Scientist: The target is a Bet v I/Major latex protein domain-containing protein from Lupinus, with this sequence: MPIRGKLEGGFEAKSSADKFWGALRSWYTFFPKAFPNVYKAVEVVEGDGKAVGSVFRVSISEDSPFAKSVREKIVAVDDAKRTLILDVAGIDENVFHIYKKYVLHVSVTPKGDGSVVKIAVEYENPTEKDPEPIGFIDIEVQGFQDLDAYLQNK

The starting design is a 64-residue minibinder: MIEKMEVIYEDEDYSIIILQREKRWNVWLVRKEDNVYWFVGRAKDEEEARRKAEKKVKEYLAEQ

Where do they meet?

Colleague: The structures are predictions, and every binding outcome is computed from them rather than measured. The site combines a target strand, around Lys6 to Phe11, with a helix spanning Ile134 to Gln145. The binder's fourth strand pairs with the target strand through backbone hydrogen bonds from Tyr37 and Phe39, while the binder's Arg21 and Trp28 lie against the helix. Each mutant is compared with its parent, the best design so far.

Scientist: How does the E22V, W28M, Y37Q mutant compare with the starting design in affinity?

Colleague: It is predicted to fall far short. In the parent, Trp28 rests against the target's Ile137, Asp138 and Val141, and Tyr37 against its Ile134, while the binder's loop residue Glu22 has no steady contact. The mutant cannot be placed reliably. Losing both aromatic rings may weaken packing on the helix, but the substitutions' effects cannot be separated.

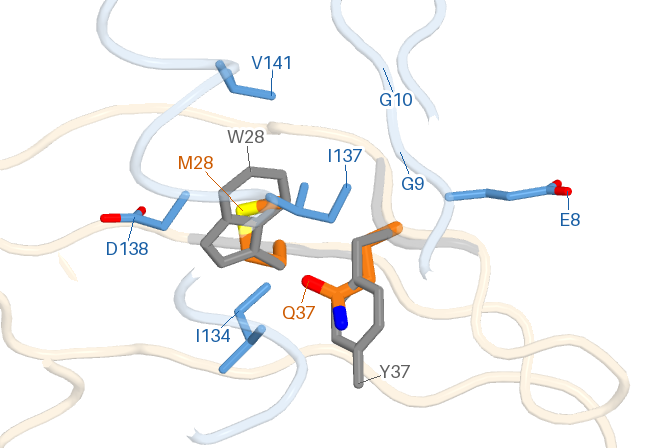
Y37Q and W28M overlaid on the parent's pose, with old side chains gray, new ones orange and target residues, including Glu8, Ile134 and Asp138, blue. Dashes in these pictures mark polar contacts in a single prediction; the text counts only contacts that most of the models share.

Scientist: Is W38L better, worse or a tie?

Colleague: Worse, by prediction. The binder's Trp38, on the fourth strand, covers the target's Gly10, Phe11, Glu12 and Val116. With leucine, no dependable binding arrangement emerges. Glycine has no side chain, so it leaves a shallow surface that a broad ring probably covers better than a short, branched group.

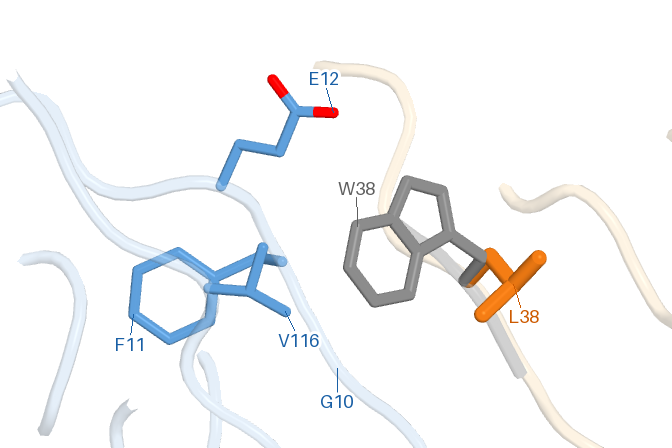
W38L overlaid on the parent's pose, beside target Gly10, Phe11, Glu12 and Val116.

Scientist: What happens to binding when the binder carries W28H?

Colleague: It is expected to deteriorate sharply. The binder's Trp28 reaches from the third strand to the target helix, and with histidine the complex becomes uncertain. Histidine is smaller and more polar, so it may offer too little nonpolar surface.

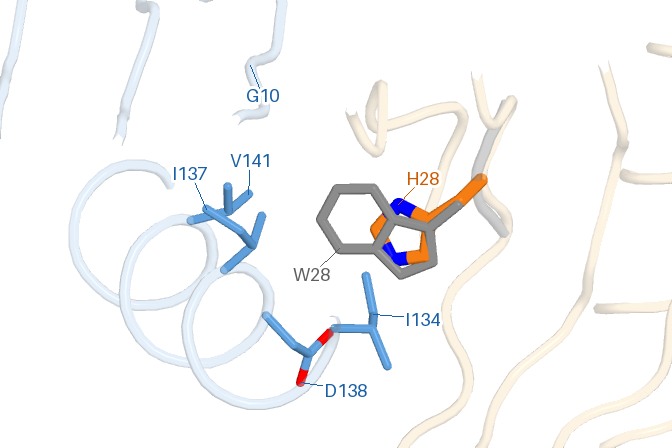
W28H overlaid on the parent's pose, near target Ile137, Asp138 and Val141.

Scientist: Does R42S improve recognition of the target?

Colleague: No, predicted recognition worsens. The binder's Arg42, on the fourth strand, hydrogen bonds to the target's Gln145. Serine is probably too short to bridge that distance, although the mutant has no reliable placement to confirm this.

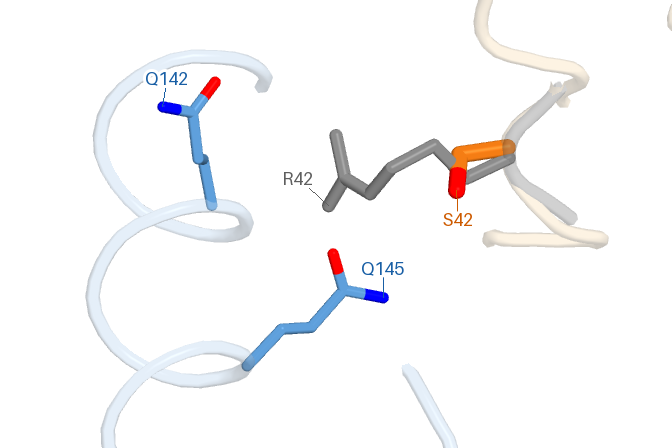
R42S overlaid on the parent's pose, with target Gln142 and Gln145.

Scientist: After F39N, does the binder attach better than before?

Colleague: Yes, it is modelled to attach better, and this mutant becomes the parent. The binder's Phe39 lies against the target's Phe11 and Gln145. Asparagine keeps the backbone bond to target Gly10 and the Phe11 contact, touches Val141, and hydrogen bonds to Gln145. That pairing of amides may explain the gain. Elsewhere, binder Ile17 takes over from Ile2 against target Ile134, and binder Arg24 gains contact with target Gln142 and a salt bridge to Asp146.

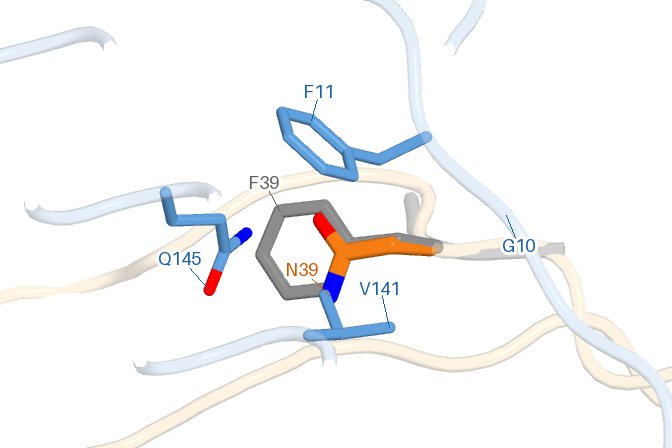
F39N with target Gly10, Phe11, Val141 and Gln145.

Scientist: Does binding get worse or better with I17V, V36M and N39V?

Colleague: Much worse, the prediction says, with no trustworthy arrangement for the mutant. The parent's Ile17, on the second strand, touches target Ile134, and its Val36 touches target Glu8. Valine shortens the reach at binder position 17 and cannot make asparagine's side-chain hydrogen bond at 39, while methionine adds length at 36. Any of these could contribute.

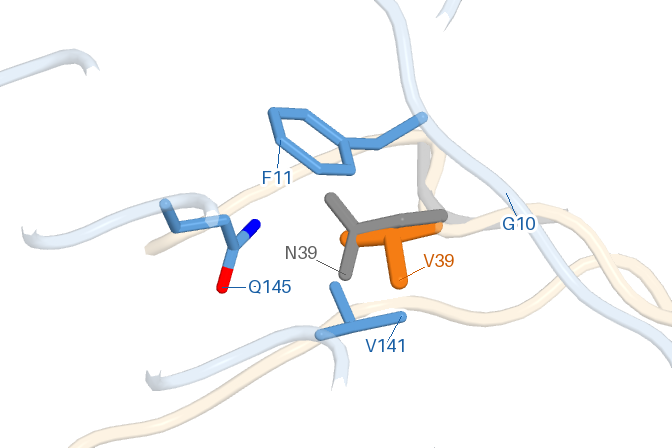
N39V overlaid on the parent's pose, near target Phe11, Val141 and Gln145.

Scientist: How does R31D compare with the parent in affinity?

Colleague: It is predicted to outperform the parent and is carried forward. Neither arginine nor aspartate at this third-strand position contacts the target steadily. Elsewhere, binder Asn35 gains a hydrogen bond to the backbone of target Lys6, and binder Tyr37 meets target Leu7. The charge reversal may act indirectly, but the contacts don't show how.

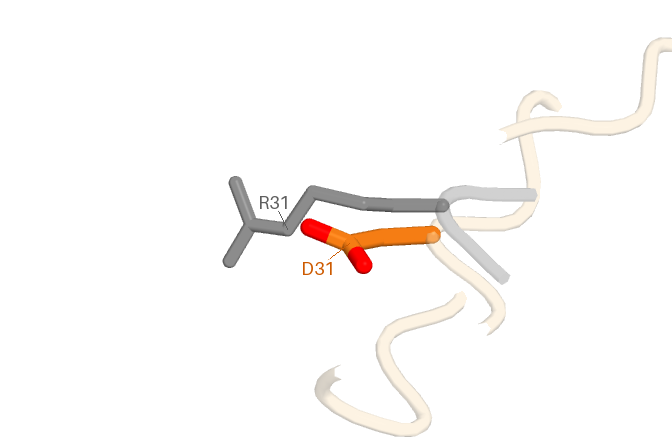
R31D, with no target residue close enough to draw.

Scientist: Better, worse or a tie for R21W, R24Y and V36R together?

Colleague: Far worse, as computed. The parent's Arg21, on the second strand, forms a salt bridge with target Asp138, and both it and binder Arg24 hydrogen bond to target Gln142. The mutant's placement is uncertain. The aromatic replacements remove positive charges beside an acidic helix, a plausible cost, though V36R may share the blame.

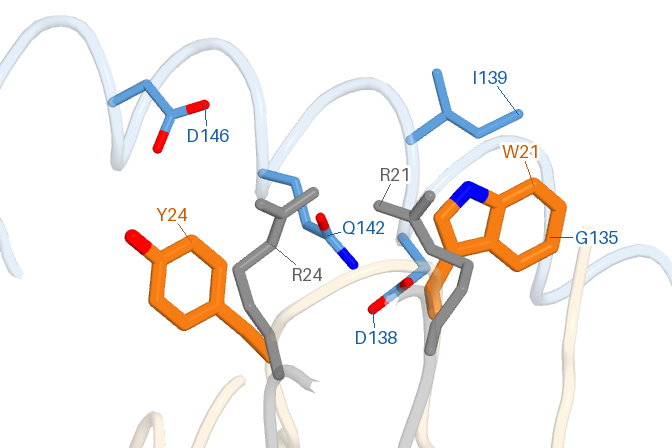
R21W and R24Y with target Asp138, Ile139, Gln142 and Asp146.

Scientist: What happens to binding with R21I, V36L and R42K?

Colleague: Predicted binding deteriorates greatly. Binder Ile21 still touches target Asp138, but loses arginine's salt bridge and its contacts with target Ile139 and Gln142. Binder Lys42 keeps a salt bridge to target Asp146 but loses the hydrogen bond to Gln145. These losses seem to outweigh new contacts from binder Leu36 to target Gly9 and from binder Arg24 to target Asp138, though no substitution is isolated.

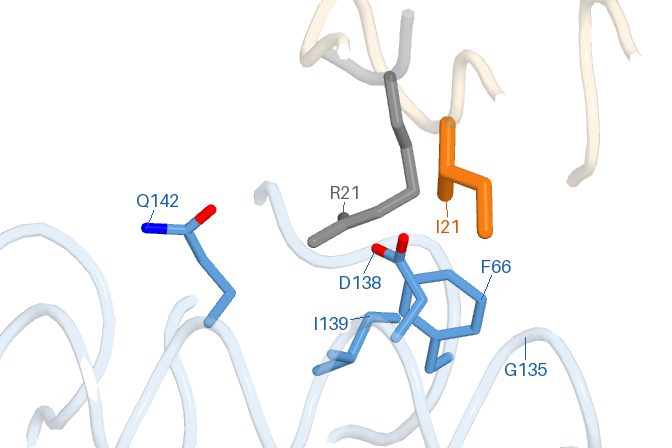
R21I with target Asp138, Ile139 and Gln142.

Scientist: Does W38L improve recognition now that the parent carries F39N and R31D?

Colleague: No, modelled recognition worsens greatly. Here the binder's Trp38 lies against target Gly10 and Lys118, and leucine again leaves the complex poorly defined. The other substitutions apparently cannot make up for the missing ring.

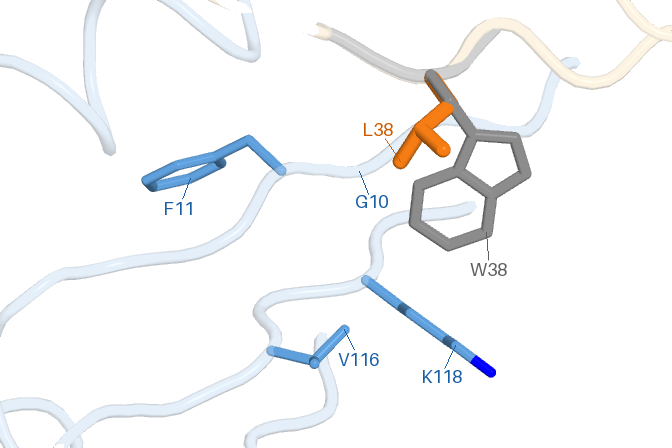
W38L overlaid on the parent's pose, beside target Gly10, Phe11, Val116 and Lys118.

Scientist: After W28Y, N35K and N39F, does the binder attach better?

Colleague: Yes, it is predicted to attach far better, and all three pass into the new parent. Binder Tyr28 covers less of the helix than tryptophan but keeps a hydrogen bond and packing with target Asp138. Binder Lys35 trades asparagine's bond to target Lys6 for contact with Leu7, a backbone bond with Glu8 and a salt bridge with Glu132. The restored Phe39 rests against target Gln145 without hydrogen bonding to it, and binder Asn26 gains a bond to target Asp138. Added strand pairing and complementary charge could explain the gain, but no single substitution can be credited.

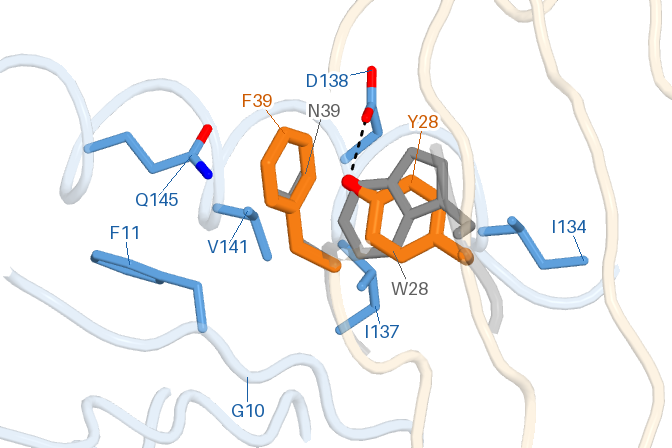
N39F and W28Y with target Phe11, Asp138, Val141 and Gln145.

Scientist: Is binding worse or better with L19N, Y28K and V36Y?

Colleague: Much worse, according to the prediction. Binder Lys28 forms a salt bridge with target Asp138, but tyrosine's packing disappears, as does the hydrogen bond from binder Asn26. Binder Tyr36 only grazes target Glu8, where valine sits against it, and position 19 remains marginal to the interface. A new charge pair evidently need not compensate for lost fit.

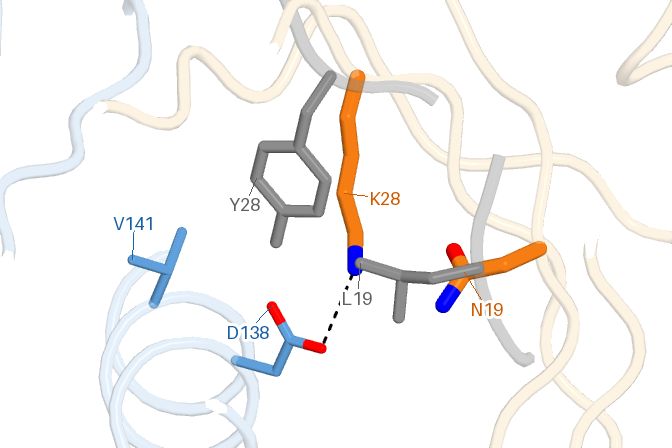
Y28K and L19N with target Asp138 and Val141.

Scientist: How does V36R alone compare with the parent?

Colleague: Its predicted affinity falls short. Like valine, binder Arg36 touches target Glu8, but it also brings a positive charge near target Lys118, and binder Trp38 loses contact with that lysine. Repulsion is a reasonable explanation, despite the acidic neighbor.

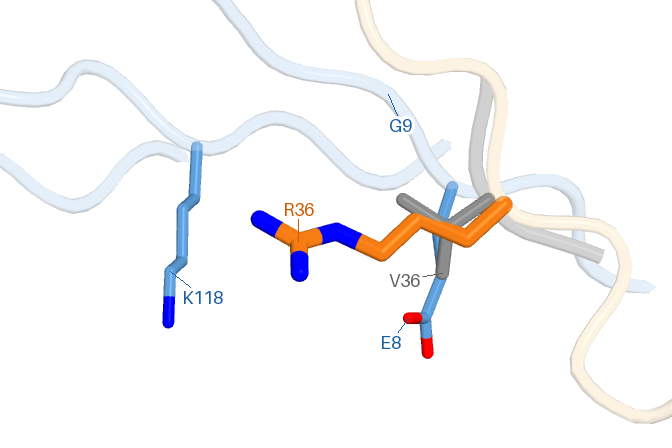
V36R with target Glu8, Gly9 and Lys118.

Scientist: Is W38Y better, worse or a tie?

Colleague: Far worse, by prediction. The parent's Trp38 spans target Gly10, Val116 and Lys118, whereas the mutant has no convincing placement. Together with the leucine results, this suggests that the patch needs tryptophan's broad double ring, and that being aromatic or hydrophobic is not enough.

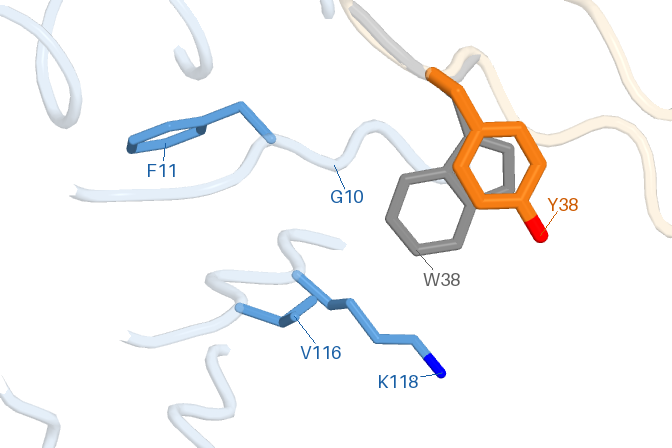
W38Y overlaid on the parent's pose, near target Gly10, Val116 and Lys118.

Scientist: What happens to binding with V36A?

Colleague: It is expected to stay about level, so the parent is retained. Binder Ala36 touches target Glu8 just as valine does, suggesting that valine's extra bulk contributes little.

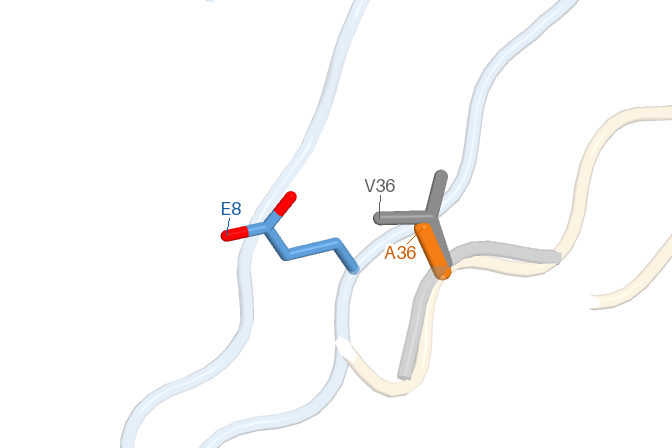
V36A beside target Glu8.

Scientist: Do S15A, K35R and F39L improve recognition?

Colleague: No, computed recognition worsens. Binder Arg35 keeps the backbone bond with target Glu8 and adds a bond to Lys6, but lacks lysine's salt bridge to Glu132. Binder Leu39 retains phenylalanine's partners, and position 15 has no steady contact either way. Binder Arg42 also loses its hydrogen bond to target Gln145. The lost polar contacts may matter, but the cause is not isolated.

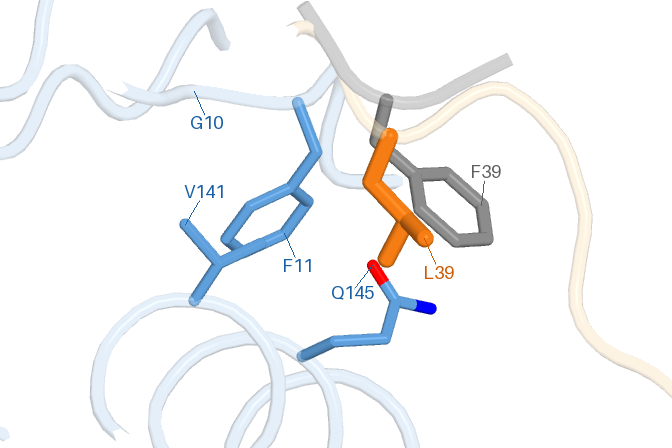
F39L with target Gly10, Phe11, Val141 and Gln145.

Scientist: After L29F, does the binder attach better?

Colleague: No, it is modelled to attach about as before, and the parent stays. Neither side chain at this third-strand position has a steady target contact, which fits the unchanged outcome.

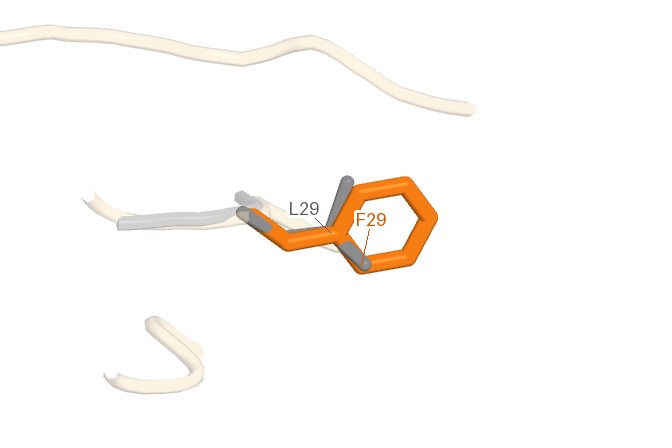
L29F, with no target residue near enough to draw.

Scientist: Which design is best overall?

Colleague: The one carrying W28Y, R31D and N35K, with position 39 back at phenylalanine. It has a confidently modelled interface and is predicted to bind far better than the start. Its sequence is: MIEKMEVIYEDEDYSIIILQREKRWNVYLVDKEDKVYWFVGRAKDEEEARRKAEKKVKEYLAEQ

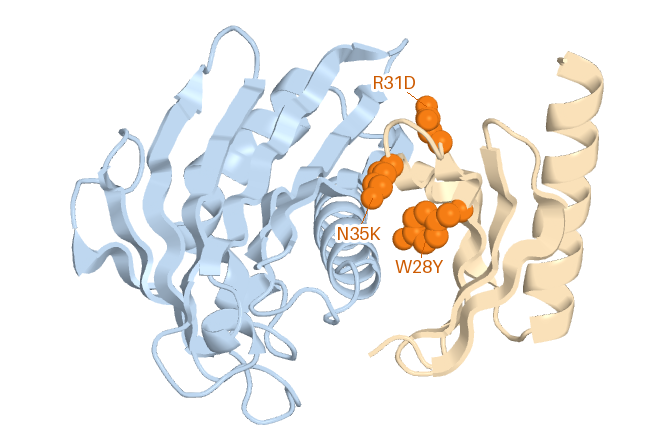
The final complex, with the target pale blue, the binder pale orange and the W28Y, R31D and N35K side chains as orange spheres.

Scientist: What does this target want from a binder?

Colleague: The predictions favor a binder strand that pairs with the backbone of target Glu8 and Gly10. Along it, they favor tryptophan at 38, a small side chain at 36, and arginine at 42 to reach target Gln145. Asparagine beats phenylalanine at 39 as a lone substitution, although the best design has phenylalanine.

That design also sets binder Lys35 against target Glu132, and binder Arg21, Asn26 and Tyr28 around target Asp138, though support for these choices comes from contacts and combined substitutions. Away from the interface, aspartate is favored over arginine at binder position 31.

The predictions argue against leucine or tyrosine at 38, histidine at 28, serine at 42, and arginine at 36 beside target Lys118. Less directly, they argue against giving up the binder's Arg21 or the large ring at 28.